# Designing a nanobody against UhpA

The site on the transcriptional regulatory protein UhpA poses a problem of mixed chemistry. Its helices and loops place nonpolar side chains among acidic and basic ones, so a binder must cover greasy surface without burying charges that lack partners.

Target sequence: MSAGGDAGSAGPGGRTGGTGVAAAGETEARRIRLLVADDEHLIRGALVALLGLEPDIEVVATAENGRIAIEQAAEHLPDVCLLDLEMPEADGLEAAARILAAHSTRVVIVTRHARPGVLRRALASKVSGFVPKSTPAEELADVIRTVAAGKRYVDPEIAATALSAERCPLTERELDVVRHSRSTLSVQQIADRLHLAPGTVRNYLSSAMTKLDAASRHEAAERAWEQGWI

Starting nanobody: QVQLVESGGGLVQPGGSLRLSCVDSRSDPDIIFRNWYRQAPGKERELVAALTIFGRTKYADSVKGRFTISRDNAKNTVYLQMRDLKPEDTAVYYCNLFFSDPWTPSPWGQGTQVTVSS

A model of the two together, with the target as the first chain:
Amino acid sequence: MSAGGDAGSAGPGGRTGGTGVAAAGETEARRIRLLVADDEHLIRGALVALLGLEPDIEVVATAENGRIAIEQAAEHLPDVCLLDLEMPEADGLEAAARILAAHSTRVVIVTRHARPGVLRRALASKVSGFVPKSTPAEELADVIRTVAAGKRYVDPEIAATALSAERCPLTERELDVVRHSRSTLSVQQIADRLHLAPGTVRNYLSSAMTKLDAASRHEAAERAWEQGWI
Amino acid sequence: QVQLVESGGGLVQPGGSLRLSCVDSRSDPDIIFRNWYRQAPGKERELVAALTIFGRTKYADSVKGRFTISRDNAKNTVYLQMRDLKPEDTAVYYCNLFFSDPWTPSPWGQGTQVTVSS
């Protein structure tokens, strides 16, 4: 359940932070509990160090992949999960979906690059924030504060890239088959994995190739990948 | 109902300047950035400039150093100051708002034409 936004308390460009310095005997504001997940050790360490300098943010857990992020979120119950999109075991969107289904935490996705269709699907999700990995730590801290307060934030360049996404002409079944066509799997192997007859797989491939104006299943898969539909 | 009204476009010679304005009829704490897009004939709409709720500005590489986005909160007006205009800047310019609430559609204005020709 998202808490109702506290509308109208900050002007444009304003910051929603706690008081700067507490005097002895004053009540200190609760810190935002943050999980940081990124498969690159040096990047993860830098994020922990830089975000840990913020007086109102506490990094309570780290993860090197999506599976560990899901486990750490369940154990530590952070206010915000900062997840790299491109992680092994479970990517950041898959990890976000599982975390959001189980907990009342908020998720910010950080991405180095993303294909337009991937960003469009991500923006349709319950994820609360989307920023480039190149985002300066100071701006990232502001995003974390915004998301922790119950608001959604999307970097303008990510929003613009998602708007450029072409609508996918393939059905969900055609996409399933095309995803498996990026590998060296035979039609029979694809059919076995999807629990379909081989003739049905061939029909989906033929339909996808026609819709994408592709001369082969591999060309169809490559075009779908470039668009971010798979 | 949100309505965006762009103005300030027109015909200008290369090297000239224009200031575009966009009046949004409200102050809304759920707006997380305000921006300008442009669309040249036969081209996709592209982001030109954005002003975030943190007061940060972002610009397309093609306009950096020549264009400036700003806002007058008292007038609920977003500006795009364009200097050193080039023929490739010819396009319809649109302002746009993006909201934190995913159920609030991001509105588009009608656009204002900017034409740069000698």

All structures here are computed, as is every verdict on whether a swap helps, harms or leaves binding alone. Numbering is sequential along each chain, not by an antibody scheme. Swaps are always in the binder, and each variant is compared with the reference, the best design so far.

## 1. Position 54

With F to N at position 54, predicted affinity falls. In the reference, this CDR2 ring lies against target D142, V143 and Y153, while the variant has no reliable pose. A small polar amide probably cannot cover the same surface.

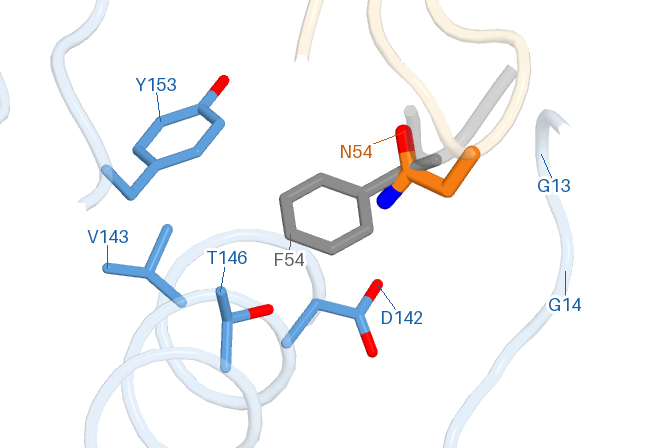
F to N at position 54, overlaid on the reference pose near target D142, V143 and Y153, with the old side chain gray, the new one orange and target residues blue. Only one of the repeated predictions is pictured each time, with dashes for its possible hydrogen bonds; the text counts only contacts that most of the models share.

## 2. Positions 29, 53 and 56

Combining P to R at position 29, I to V at position 53 and R to N at position 56 is disfavored by the calculation. Binder P29, in CDR1, hydrogen-bonds through its backbone to target K151. In CDR2, I53 grazes target T146, and R56 forms salt bridges with target E138 and D142. The variant's placement is uncertain, and no single swap can be blamed.

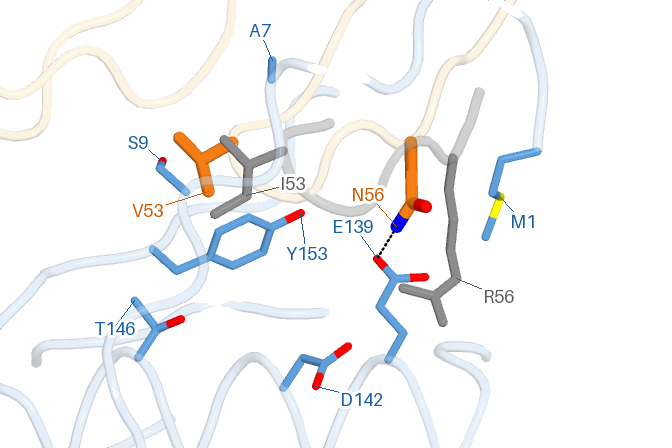
R to N at position 56 and I to V at position 53, with target E139, D142, T146 and Y153.

## 3. Position 56

R to Y at position 56 is predicted to stabilize the complex greatly, and this variant becomes the reference. The salt bridges go, but the tyrosine keeps contact with target E139 and hydrogen-bonds to target D142. A rigid ring with a hydroxyl may suit this acidic helix better than a flexible charge that is costly to desolvate. The pose also shifts, so the gain may not be purely local.

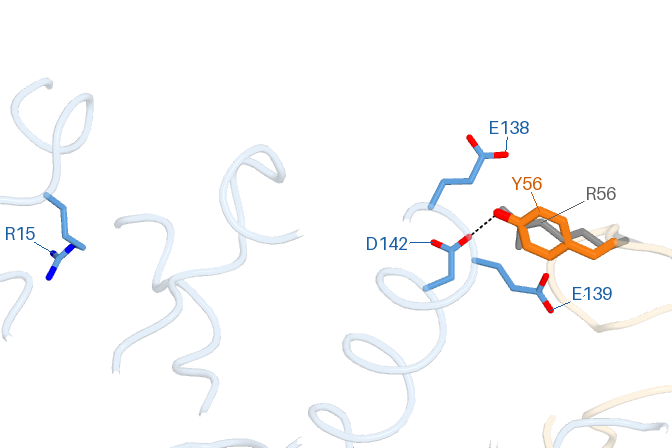
R to Y at position 56, with target E138, E139 and D142.

## 4. Position 30

D to E at position 30 is predicted to be tolerated, with no clear gain, so the reference stays. The CDR1 aspartate only brushes target K151, and the glutamate holds no lasting contact. The pose shifts, bringing binder F54, P102 and W103 against target T146, L123 and A124 respectively, to no net benefit.

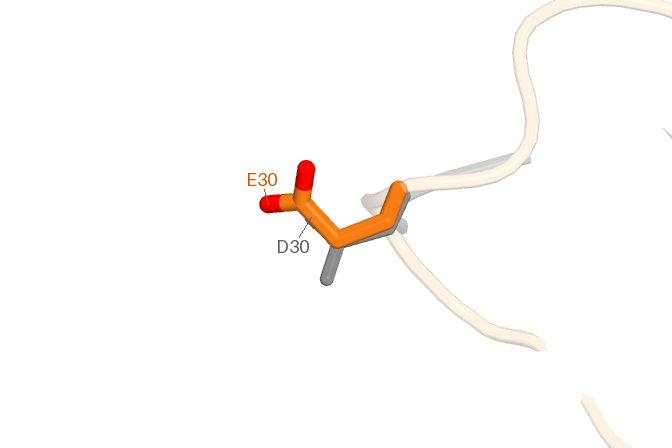
D to E at position 30, with the earlier binder overlaid on the new pose and no target residue near enough to draw.

## 5. Position 98

Predicted affinity after F to I at position 98 drops sharply. The CDR3 phenylalanine rests on target V154 and A159, and isoleucine yields no dependable binding mode. Both are hydrophobic, which suggests that the ring's reach or flat shape matters.

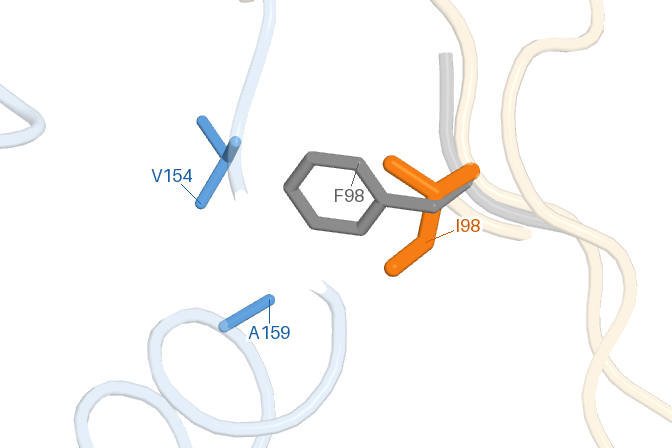
F to I at position 98, overlaid on the reference pose beside target V154 and A159.

## 6. Positions 32, 50 and 54

Together, I to G at position 32, A to V at position 50 and F to P at position 54 are predicted to be severely damaging. Binder I32 (CDR1) covers target Y153 and V154, and A50 (CDR2) touches target P156. Glycine and proline remove much nonpolar surface and alter backbone flexibility, while valine adds bulk. Any of these could explain why the pose is left unresolved.

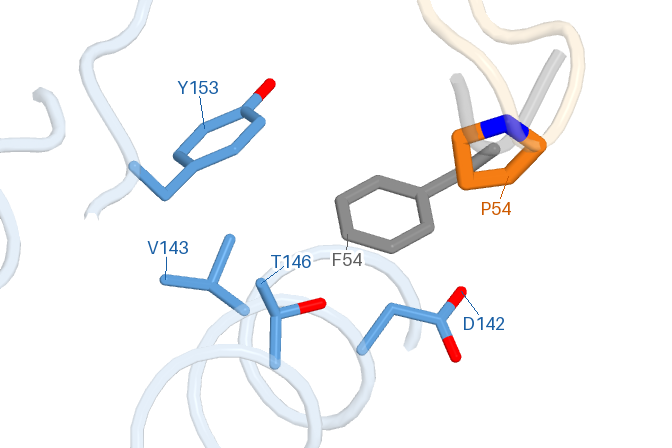
F to P at position 54, overlaid on the reference pose near target D142, V143, T146 and Y153.

## 7. Positions 98 and 100

The calculation strongly disfavors the pairing of F to S at position 98 with S to I at position 100, and finds no convincing pose. Losing the ring over target V154 and A159 may be enough, given variant 5. The effect of replacing binder S100, which sits against target R152, cannot be separated out.

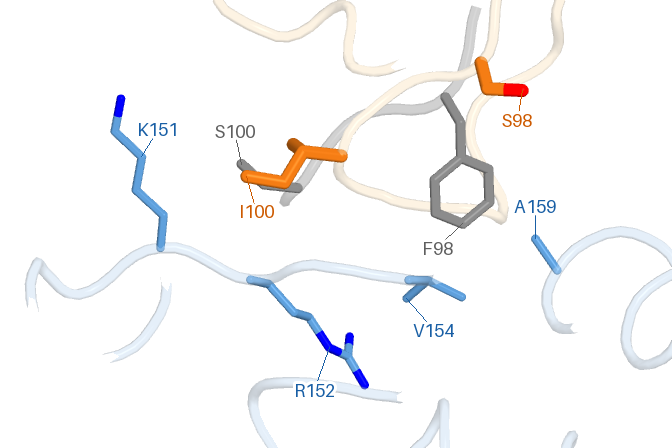
F to S at position 98 and S to I at position 100, with target K151, R152, V154 and A159.

## 8. Positions 54 and 59

F to E at position 54 with Y to F at position 59 is predicted to destabilize the complex heavily. Binder Y59 (CDR2) only skims target E157, so the glutamate is the likelier cause: it would replace a ring with a negative charge beside target D142. The variant's pose is too uncertain to confirm this.

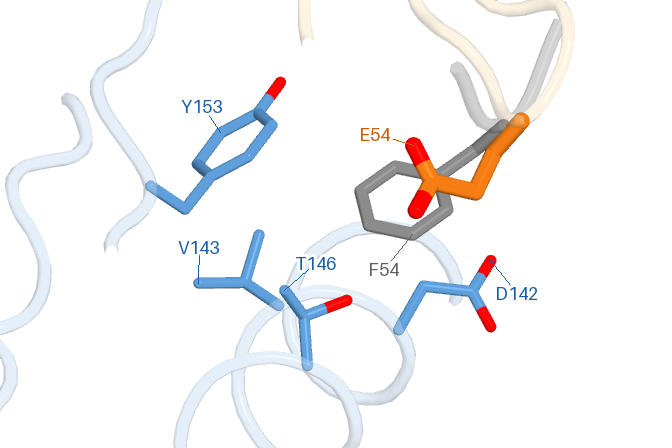
F to E at position 54, overlaid on the reference pose near target D142, V143, T146 and Y153.

## 9. Positions 33, 52 and 100

With F to A at position 33, T to F at position 52 and S to T at position 100, predicted affinity falls steeply. Binder F33 (CDR1) and T52 (CDR2) both meet target P156, and F33 also reaches target A159. Shrinking one and enlarging the other may spoil the fit around that proline, though no trustworthy model emerges and the swaps are not isolated.

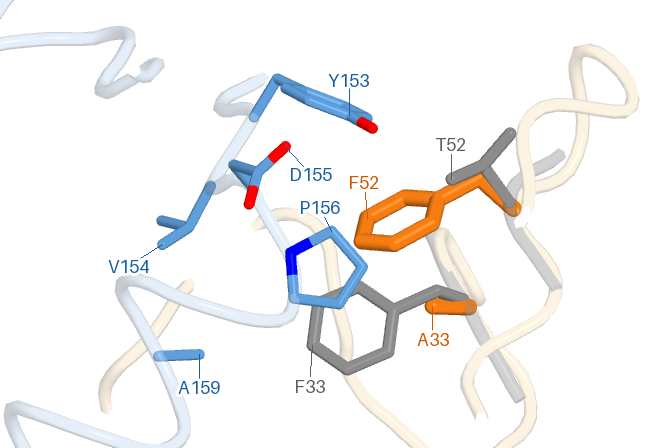
F to A at position 33 and T to F at position 52, overlaid on the reference pose around target V154, P156 and A159.

## 10. Positions 33 and 103

F to H at position 33 plus W to F at position 103 is predicted to be highly advantageous, and both swaps enter the reference. Histidine gives up target A159 but stays on target P156 and adds a hydrogen bond to the backbone of target V154. Binder F54 also picks up target T146. Neither residue at CDR3 position 103 makes a persistent contact here, so the hydrogen bond is a plausible but unproven source of the gain.

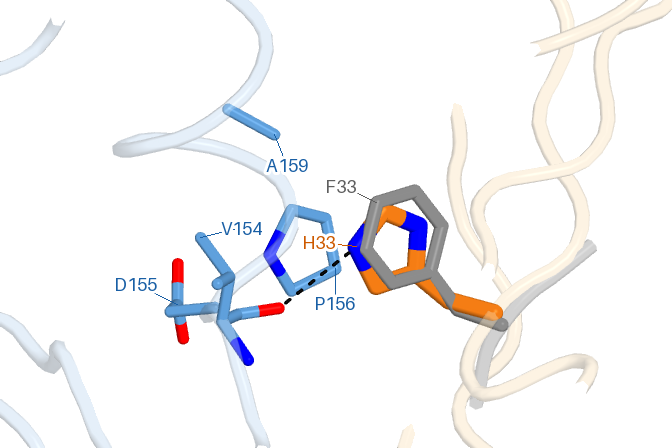
F to H at position 33, with target V154, D155, P156 and A159.

## 11. Position 50

A to Q at position 50 is strongly disfavored by the calculation. Alanine's methyl group sits against target P156, whereas the glutamine variant cannot be placed with confidence. There is probably little room here, and the proline ring offers an amide no partner.

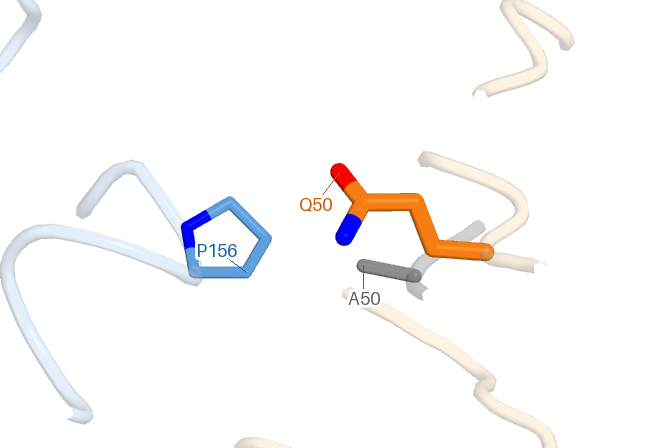
A to Q at position 50, next to target P156.

## 12. Positions 53, 100 and 105

For I to M at position 53, S to E at position 100 and P to F at position 105, predicted affinity rises, and all three are carried forward. Methionine turns a glancing contact with target Y153 into real packing. Glutamate forms a salt bridge with target K151 and a hydrogen bond to the backbone of target R152, complementing that basic loop. In CDR3, phenylalanine reaches target A159 and L163, where proline had no steady contact.

Elsewhere, binder Y37 gains target L163 and F103 gains target L123 and R152, while I32 leaves target V154 and P102 leaves target R152. The credit belongs to the set.

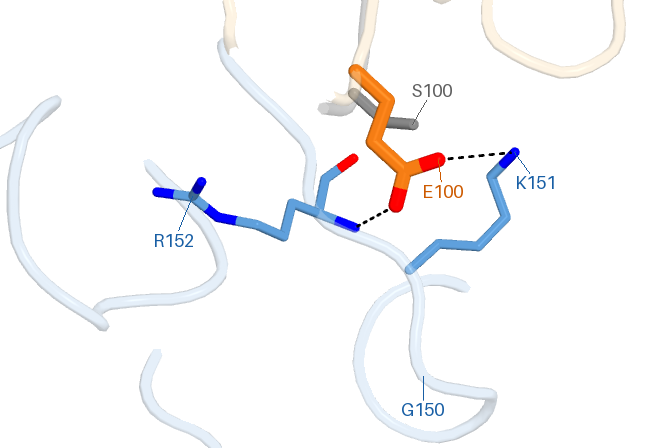
S to E at position 100, with target G150, K151 and R152.

## 13. Positions 50 and 56

A to Y at position 50 alongside Y to H at position 56 is predicted to destabilize the complex greatly. Binder Y50 still touches target P156, but H56 keeps only target E139, losing E138 and the hydrogen bond to D142. Despite some new packing elsewhere, binder K58 loses its salt bridge to target D155, and framework Y37 and L47 lose target L163 and A160 respectively. Bulk at position 50 may be prying this region apart, though either swap could contribute.

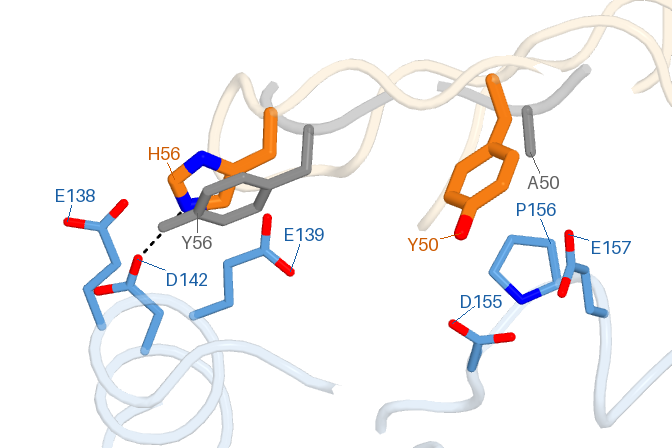
A to Y at position 50 and Y to H at position 56, with target E138, E139, D142, D155 and P156.

## 14. Position 32

I to V at position 32 leaves predicted affinity about level, and the reference keeps isoleucine. Both side chains lie on target Y153, so the extra carbon appears dispensable.

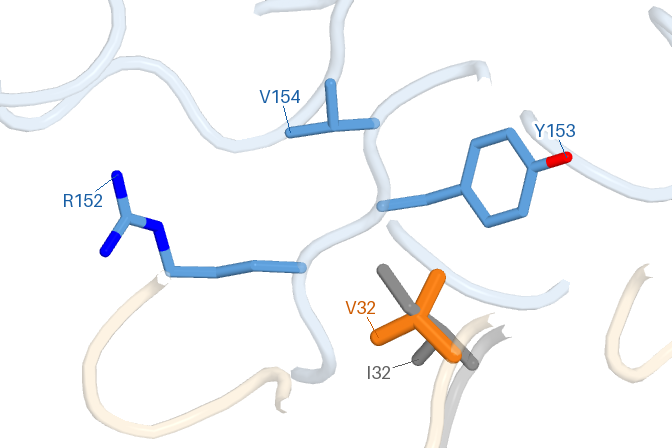
I to V at position 32, with target R152, Y153 and V154.

## 15. Position 105

F to W at position 105 is computed to be neutral and is not adopted. Tryptophan retains target A159 and L163 and extends to A162, but the added coverage brings no evident return.

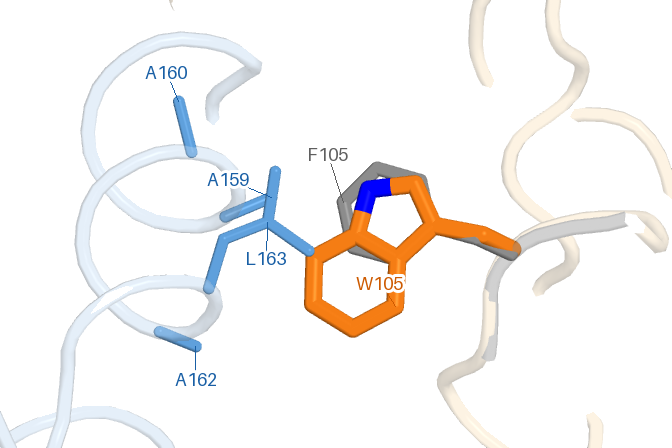
F to W at position 105, with target A159, A162 and L163.

## 16. Positions 54 and 105

F to W at position 54 with F to L at position 105 is predicted to be tolerated, leaving the reference unchanged. Tryptophan keeps phenylalanine's contacts and adds a hydrogen bond to target T146, while leucine holds target L163 but loses A159. Binder M53 gains target T146, and F98 gains target L163 as Y37 loses it. Gains and losses may cancel.

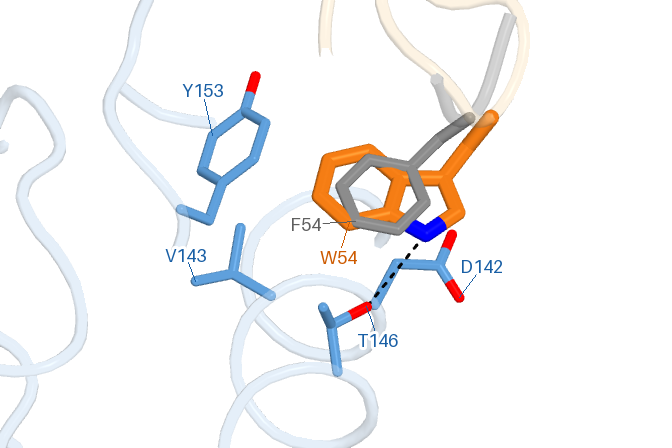
F to W at position 54, with target D142, V143, T146 and Y153.

## What this target wants

The best design is variant 12, which the calculation favors by a wide margin over the start. It carries H33, M53, Y56, E100, F103 and F105, and its modelled interface is confident.

Final sequence: QVQLVESGGGLVQPGGSLRLSCVDSRSDPDIIHRNWYRQAPGKERELVAALTMFGYTKYADSVKGRFTISRDNAKNTVYLQMRDLKPEDTAVYYCNLFFEDPFTFSPWGQGTQVTVSS

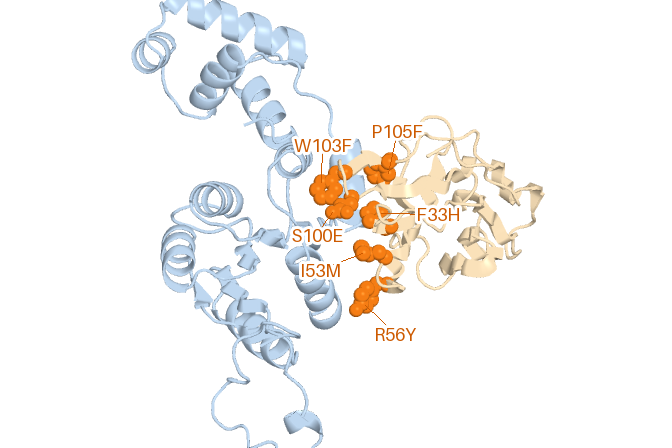
The final complex, with the target pale blue, the binder pale orange and side chains that differ from the start as orange spheres.

The predictions favor aromatic rings at binder position 54, over target V143 and Y153, and at position 98, over target V154 and A159. Around target P156, they favor a small A50, with H33 bonding to the neighboring backbone. The acidic helix prefers tyrosine to arginine at binder position 56, while salt bridges appear elsewhere: binder K58 with target E139 and D155, and binder E100 with target K151.

Nonpolar packing completes the modelled interface. Binder I32 and M53 lie on target Y153, and F103 spans target L123, F130 and R152 to V154. Binder F105 and framework Y37, L47 and W108 together cover the helix bearing target A160 and L163. Positions 30, 32 and 105 accept conservative swaps.

The predictions argue against enlarging position 50, removing the ring at 98, or putting a small polar or acidic side chain at 54.